Designing a minibinder against TsaE

Our target is the tRNA threonylcarbamoyladenosine biosynthesis protein TsaE from Hydrogenophilus.

The target sequence: MNTDASFTTTAHLENEAETGAFARRVAPCFVATRGIVTLTGPLGAGKTTFVRALLNALGHHGPVKSPTYTLVEPYPDLAVPVYHFDYYRFADPEEFRWGGFDEYFQPENLCLVEWPEKAHPYLPSPDWQVRIAIEATGSRLLTLGACSTAAKRQWPALG

The starting binder, a 77-residue minibinder: PPPDLSPAERERRRAEARLAVHEHIERYVERQIRKFEGRPLTERQREILDRLRALFAAYRREIEALRAELAAADRER

Modelled complex:
């Protein structure tokens, strides 16, 4: 994780409503940046819950499930084109190259990538990193980092 | 912001986008599979081919389901 302490923040999330509030707060910055948002954390940490909340904040109404089997799910009717990826089932990182996924990582798209480590090193460097940890109490600790110059430019608006 | 669409219209647009994405990936995966035709394969290459074939089959099934969904929606209009 390439993080700069000046461009990192942490949120304690007790429930899904708090996840939703955080997603609404960051959504404008993600839209203004576009590019790649990676989501890391153990199975069950809430990565897909965060993605659902973010998509809802961007205007998506309906079910959201992670595309663990088909690997990509498009959301074409939002403020920007959004693609949701889940690489949990990769056995070999080169599967990233075999599926032609790099065509979706264009500057005008917002790409939300679960299990990005499964595609290392072929996945491009992210603009934003989200890490979700499960605390001993069962609540979540979400760490957000701005990684690219474009993302860091948006950091003051997060504010 | 995008236009105000009914829930049915939103679902149709999403199904069309999913179909287009799946068709694109299916063609790309098929091209990768063809690179293995007509030659002896190492064990690693065979593993790659098996996974590509599984992925191709998964996309084929999803494409068929999406086409059926869109055809049914057209008949109800």
């Amino acid at each position: 994780m390439n993080t700069d302490a000046s461009f990192t923040t942490t949120a304690h999330l007790e429930n899904e409503a708090e996840t939703g509030a955080f997603a609404r707060r960051v959504a404008p910055c993600f839209v203004a940046t576009r590019g790649i948002v990676t989501l890391t954390g153990p199975l069950g940490a809430g990565k897909t819950t965060f993605v659902r909340a973010l998509l809802n904040a961007l205007g998506h109404h309906g079910p959201v499930k992670s595309p663990t089997y088909t690997l990509v799910e498009p959301y074409p009717d939002l403020a920007v084109p959004v693609y949701h990826f889940d690489y949990y089932r990769f056995a070999d990182p080169e599967e990233f190259r075999w599926g032609g996924f790099d065509e979706y990582f264009q500057p005008e798209n917002l790409c939300l990538v679960e299990w990005p480590e499964k595609a290392h090193p072929y996945l491009p460097s992210p603009d934003w990193q989200v890490r979700i940890a499960i605390e001993a109490t069962g609540s979540r600790l979400l760490t957000l980092g701005a990684c690219s110059t474009a993302a860091k430019r948006q950091w003051p608006a997060l504010g | 912001p995008p236009p105000d669409l009914s829930p049915a219209e939103r679902e149709r647009r999403r199904a069309e986008a999913r179909l287009a994405v799946h068709e694109h990936i299916e063609r790309y995966v098929e091209r990768q599979i063809r690179k293995f035709e007509g030659r002896p394969l190492t064990e690693r290459q065979r593993e790659i081919l098996d996974r590509l074939r599984a992925l191709f089959a998964a996309y084929r099934r999803e494409i068929e389901a999406l086409r059926a969904e869109l055809a049914a929606a057209d008949r109800e209009r």

Every structure and effect we discuss is a computed prediction, and none has been verified by measurement.

Trial 1. We begin with R14→T and V21→W, both in the binder's first helix. In simulations, this variant binds far less favorably than the reference, our best design so far, which here is the starting binder. In the reference, R14 forms a salt bridge with the target's E73 and a hydrogen bond to its Y75, while V21 rests against the target's P74 and Y104. The variant cannot be placed reliably, so we can only infer that threonine is too short, tryptophan too bulky, or both. We discard the pair.

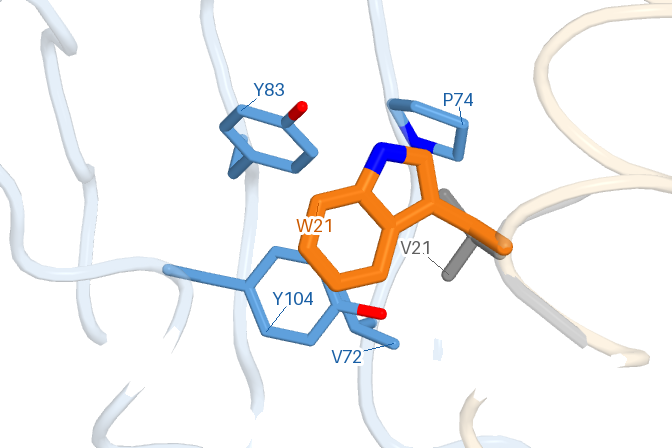
V21→W laid onto the earlier design's pose near the target's V72, P74, Y83 and Y104, with the old side chain gray, the new one orange and target residues blue. The close-ups each come from a single predicted structure, whose polar contacts are dashed; a bond that most other predictions lack is treated as absent in the text.

Trial 2. Next come R10→Y in the first helix and R60→E in the second. Against the reference, the variant wins on predicted affinity. Y10 gives up arginine's salt bridge with the target's D77, but hydrogen-bonds to its H60 and lays a ring against H60, D77 and L78. Meanwhile, the binder's R13 takes over the salt bridge. Position 60 has no lasting target contact with either residue, so tyrosine is the likelier contributor, though it is not tested alone. Both substitutions enter the reference.

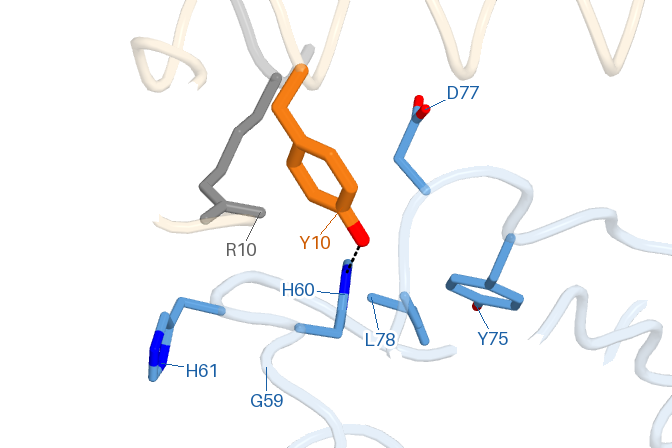
R10→Y beside the target's H60, D77 and L78.

Trial 3. Now we take I25→T in the first helix and L55→Y in the second. When introduced into this binder, they improve modelled binding. T25 touches the target's G99 and F101, just as isoleucine does. Position 55 changes more: leucine only grazes the target's L71, whereas tyrosine lies against L71, E95 and W98 and hydrogen-bonds to E95. A long ring with a polar tip plausibly suits this mix of oily and acidic surface. We carry both forward.

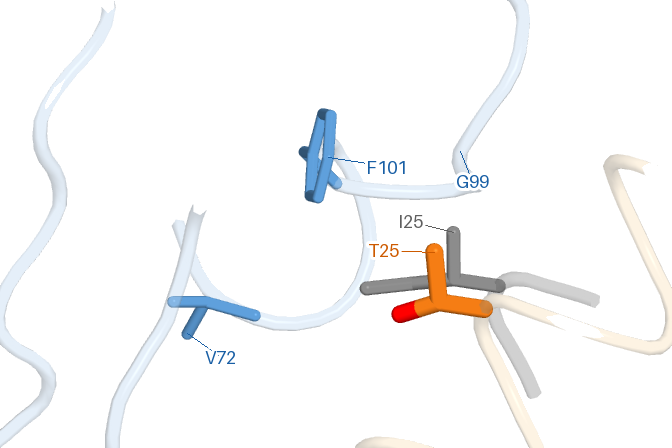
I25→T near the target's V72, G99 and F101.

Trial 4. Carrying R14→E in the first helix and Y59→A in the second, the binder is expected to attach much less firmly. R14 pairs with the target's E73 and hydrogen-bonds to its Y75 and P74 backbone. Glutamate trades all this for a hydrogen bond to the target's H60, and brings negative charge near E73. Alanine, for its part, loses the ring contact and backbone hydrogen bond that Y59 makes with the target's T70. Either loss could be costly, and the reference stays.

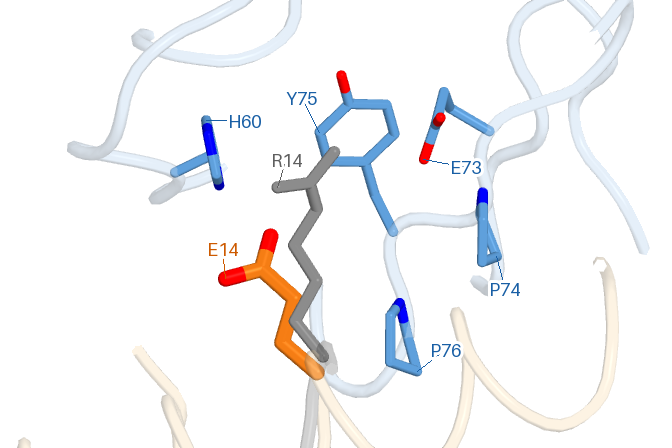
R14→E among the target's H60, E73, P74 and Y75.

Trial 5. If we make L5→Y in the opening loop and R51→E in the second helix, binding is likely to be far poorer. In the reference, L5 touches the target's D77, and R51 forms a salt bridge with the target's E95 and a hydrogen bond to its R89 backbone. The model finds no trustworthy placement for the variant. Repulsion between E51 and E95 is a reasonable guess, but the larger ring at position 5 may matter too. We keep neither.

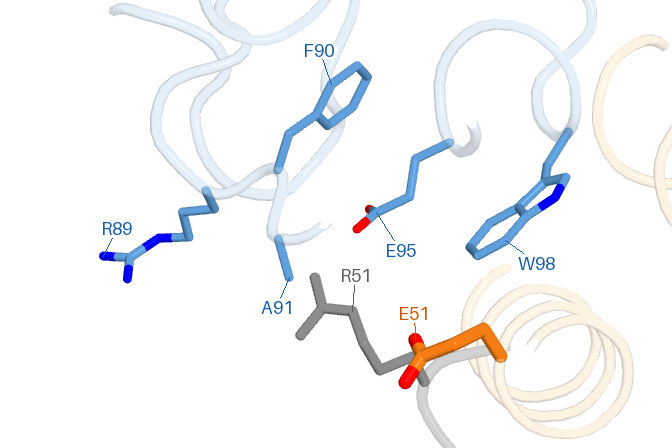
R51→E near the target's R89, A91, E95 and W98.

Trial 6. We turn to Y28→N and F36→L, late in the first helix. In simulations, the variant binds about as favorably as the reference. N28 lies against the target's G99 and G100, as tyrosine does, and neither residue at position 36 holds a contact with the target. Glycines offer mostly backbone, which may explain why a small amide can stand in for a ring. With no clear gain, the reference is unchanged.

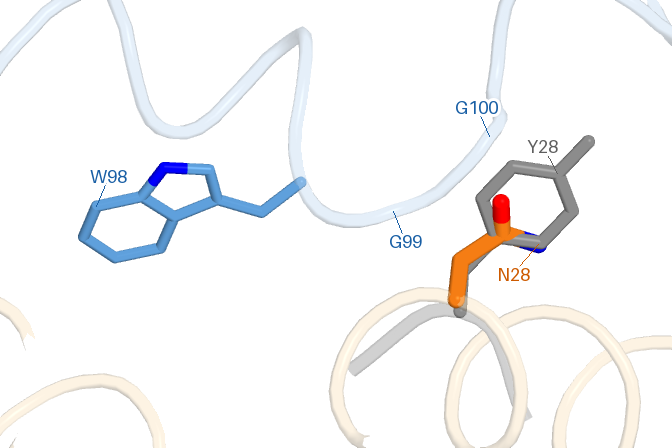
Y28→N beside the target's W98, G99 and G100.

Trial 7. Here we have H22→E in the first helix and R44→Y in the second. Against the reference, the variant loses heavily on predicted affinity. H22 leans on the target's T70, which glutamate scarcely reaches. At position 44, a salt bridge with the target's D92 gives way to a hydrogen bond. Both substitutions make the binder more negative near an acidic surface, which may account for the loss. Both are dropped.

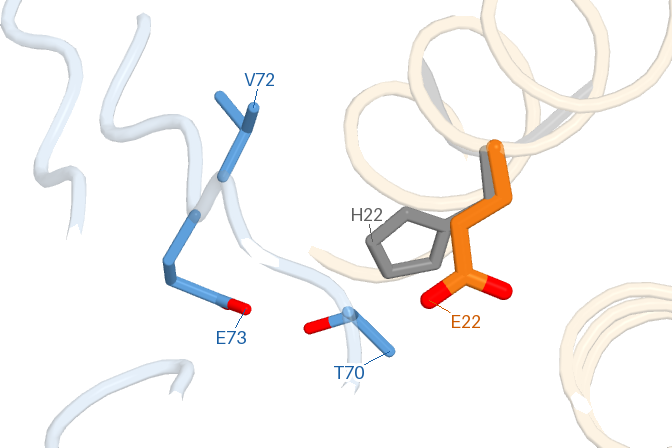
H22→E near the target's T70, V72 and E73.

Trial 8. When introduced together, R13→M in the first helix and Y55→V in the second severely impair modelled binding. Methionine still touches the target's D77 but cannot form arginine's salt bridge. Valine loses tyrosine's hold on the target's L71, E95 and W98, presumably because it is too short. Each helix gives up an attachment, so we cannot divide the blame. We stay with the reference.

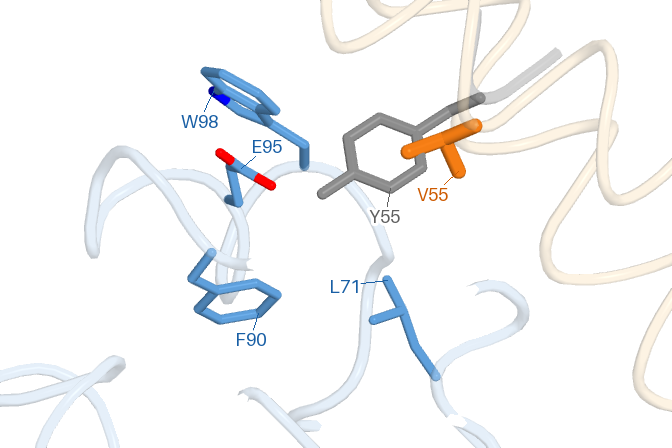
Y55→V opposite the target's L71, F90, E95 and W98.

Trial 9. Carrying E11→Q in the first helix and L52→R in the second, the binder is predicted to attach less firmly. Position 11 just brushes the target's H61 either way. L52 sits against the target's W98, while arginine makes only glancing contact with L71, W98 and G99. The binder's Y28 and F36 now reach W98, but its T25 loses the target's G99 and F101. A charge probably fits this hydrophobic spot poorly, and the pair is set aside.

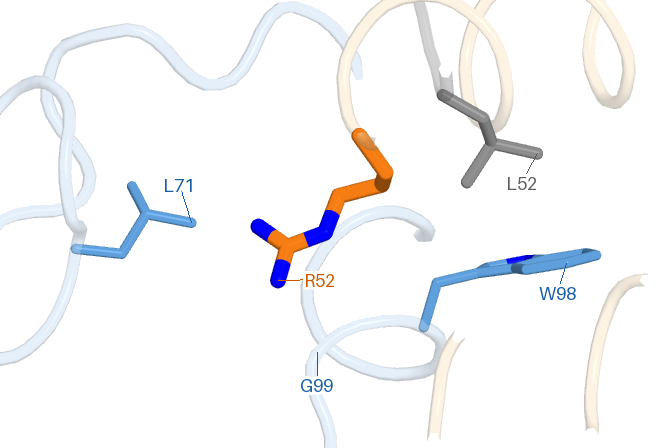
L52→R near the target's L71, W98 and G99.

Trial 10. If we make R51→H and Y55→H, a turn apart in the second helix, binding is likely to be comparable. H51 keeps the hydrogen bond to the target's R89 backbone, touches its F90 and A91, and replaces the E95 salt bridge with a hydrogen bond. H55 leaves the target's E95 and W98, stays on L71 and hydrogen-bonds to the Y69 backbone. The new contacts seem to offset the old, so arginine and tyrosine are not the only workable pair. The reference stands.

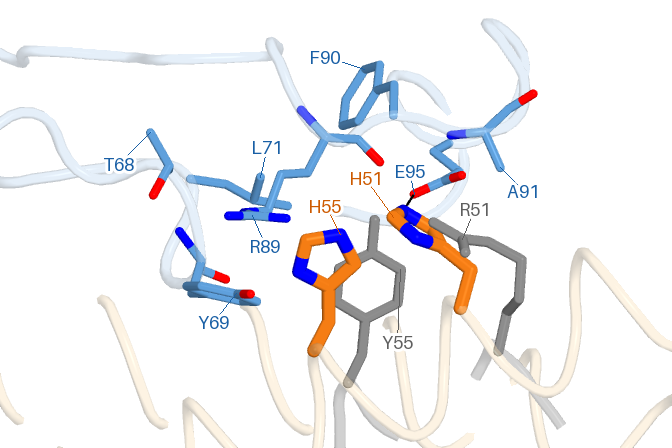
R51→H and Y55→H among the target's Y69, L71, R89, F90, A91 and E95.

Trial 11. Consider Y10→F in the first helix and R51→K in the second. In simulations, this variant binds far less favorably than the reference. Without the hydroxyl, F10 loses the hydrogen bond to the target's H60 and touches only D77. Lysine retains arginine's links to the target's E95 and R89 backbone, though it lets go of A91. The contacts point more toward position 10, but they do not clear lysine. Neither is retained.

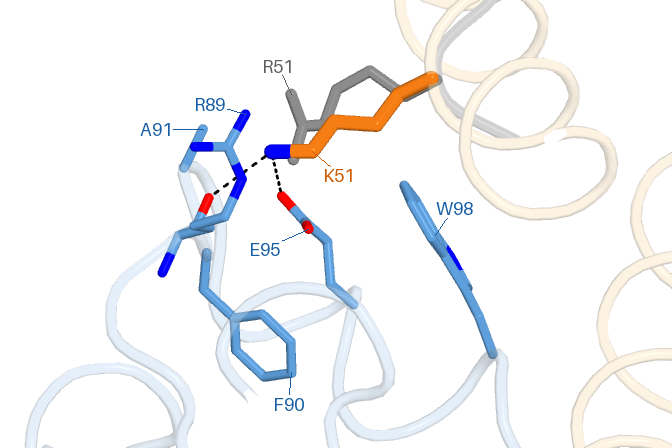
R51→K beside the target's R89, A91, E95 and W98.

Trial 12. We try R18→K and V29→N, both in the first helix. Against the reference, the variant loses on computed affinity. Lysine preserves the salt bridge with the target's E73, but not arginine's close fit against E73 and P74. Asparagine gives up valine's faint contact with the target's W98. Charge alone may therefore not be enough at position 18, although asparagine could also weaken the helix. The reference holds.

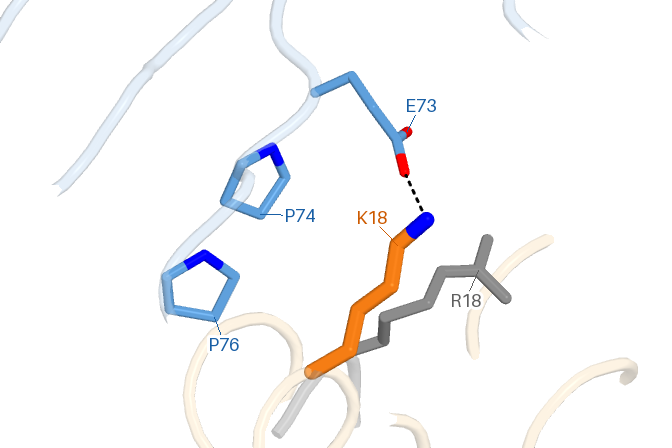
R18→K near the target's E73, P74 and P76, with the old binder laid onto the new pose.

Trial 13. When introduced into the first helix, H24→R and Q32→H improve predicted binding. Like histidine, R24 hydrogen-bonds to the target's G100 backbone, but it also forms a salt bridge with the target's E103 and a hydrogen bond to its Y104. Position 32 rests on the target's W98 before and after. Arginine's reach and charge offer the clearer explanation, though the two substitutions are only tested together. This variant becomes the reference.

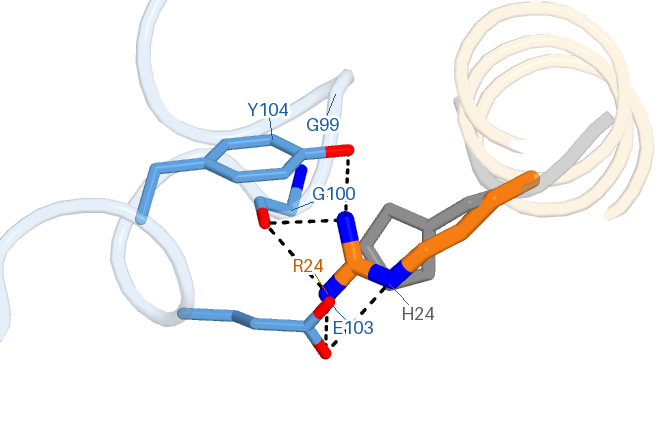
H24→R with the target's G100, E103 and Y104.

Trial 14. Carrying V21→M and H32→F, again in the first helix, the binder is expected to attach much less firmly. Methionine keeps valine's contacts with the target's V72, P74 and Y104 and extends to Y83, while F32 still touches the target's W98. These contacts do not explain the drop. Elsewhere, the binder's R14 loses its hydrogen bond to the target's Y75, so perhaps a larger residue at position 21 unsettles the helix, as tryptophan may in trial 1. We discard both.

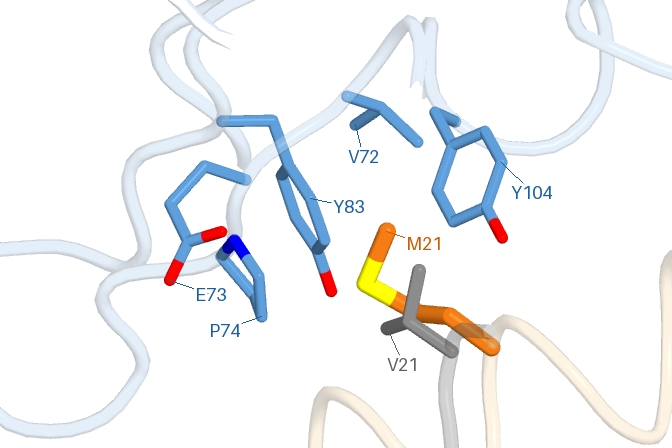
V21→M among the target's V72, P74, Y83 and Y104.

Trial 15. If we make the neighboring first-helix substitutions Y28→K and V29→L, binding is likely to be poorer. K28 leaves the target's G99 and G100 for a salt bridge with its E103, and L29 makes fuller contact with its W98. However, the binder's R24 and R14 lose their hydrogen bonds to the target's backbone. Covering the glycines, as both tyrosine and asparagine do, may be worth more than another charge beside R24. The reference is kept.

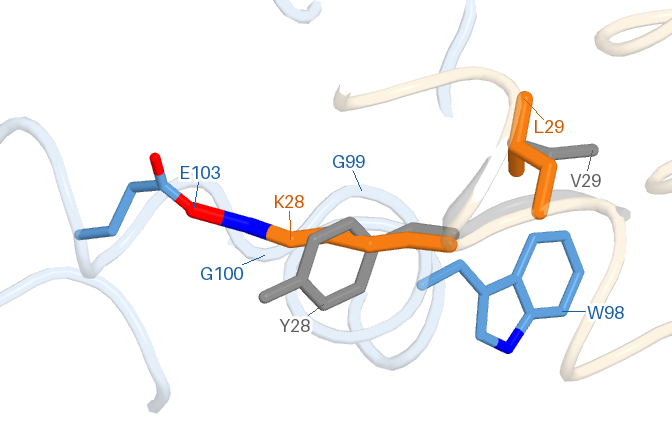
Y28→K and V29→L near the target's W98, G99, G100 and E103.

Trial 16. We return to R14→E and Y59→A, now on the reference containing R24 and H32. In simulations, the variant binds far less favorably. As in trial 4, E14 trades the network around the target's E73, P74 and Y75 for a hydrogen bond to H60, and A59 cannot hold the target's T70. The gain from trial 13 apparently cannot make up for these losses, and we drop the pair again.

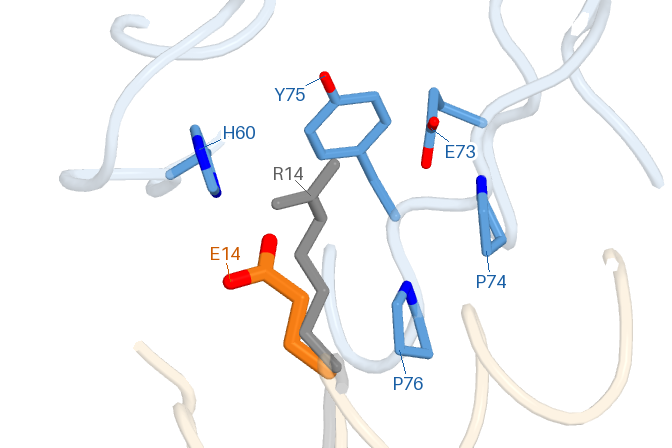
R14→E beside the target's H60, E73, P74 and Y75.

Trial 17. We take R24→L in the first helix and I48→F in the second. Against the reference, the variant loses by a wide margin on predicted affinity. The binder shifts on the target, and L24 touches the target's P76 in place of arginine's polar links to G100, E103 and Y104. F48 adds the target's L71 and E95 to isoleucine's contact with W98. The lost polar anchor, the bulkier ring or both may drive the shift. Neither substitution stays.

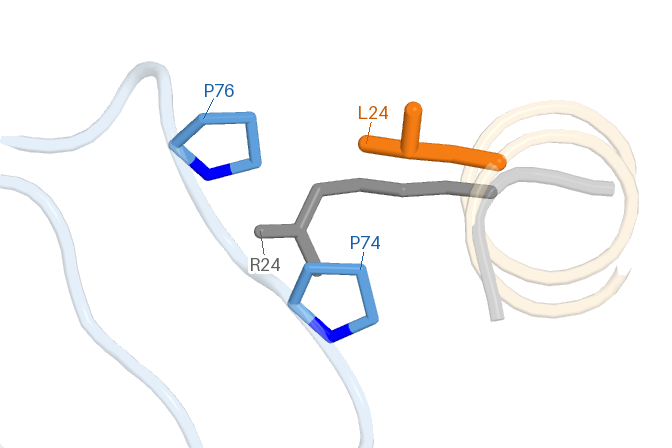
R24→L near the target's P74 and P76, with the old binder laid onto the new pose.

The best design overall comes from trial 13 and carries R10→Y, H24→R, I25→T, Q32→H, L55→Y and R60→E. It is predicted to bind far better than the starting binder, with a confidently modelled interface.

Its sequence: PPPDLSPAEYERRRAEARLAVHERTERYVERHIRKFEGRPLTERQREILDRLRAYFAAYEREIEALRAELAAADRER

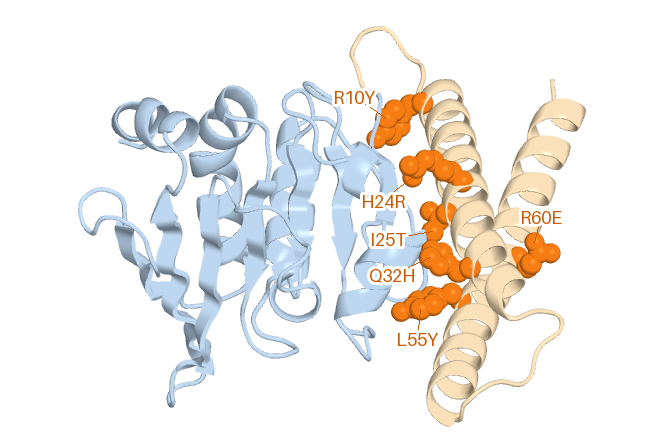
The whole final complex, with the target pale blue, the binder pale orange and the side chains that differ from the start as orange spheres.

So what does this target want? With the caution that our substitutions come in pairs, the predictions favor arginines facing its acidic residues: binder positions 13 at D77, 14 and 18 at E73, 24 at E103, 44 at D92 and 51 at E95. They favor tyrosines that both fit closely and hydrogen-bond, at position 10 by the target's H60, 55 by its E95 and 59 by its T70. Histidines at 51 and 55 together are a comparable alternative.

Between these anchors, the predictions favor modest side chains: valine at 21 against the target's P74 and Y104, histidine at 22 against its T70, and isoleucine at 48 and leucine at 52 against its W98. Position 28 accepts tyrosine or asparagine over the target's glycines. They argue against glutamate facing the acidic patches, extra bulk at 21, a charge at 52 and trimming the tyrosines. Even lysine is no assured substitute for arginine, and a new contact may count for little if established hydrogen bonds are lost along the way.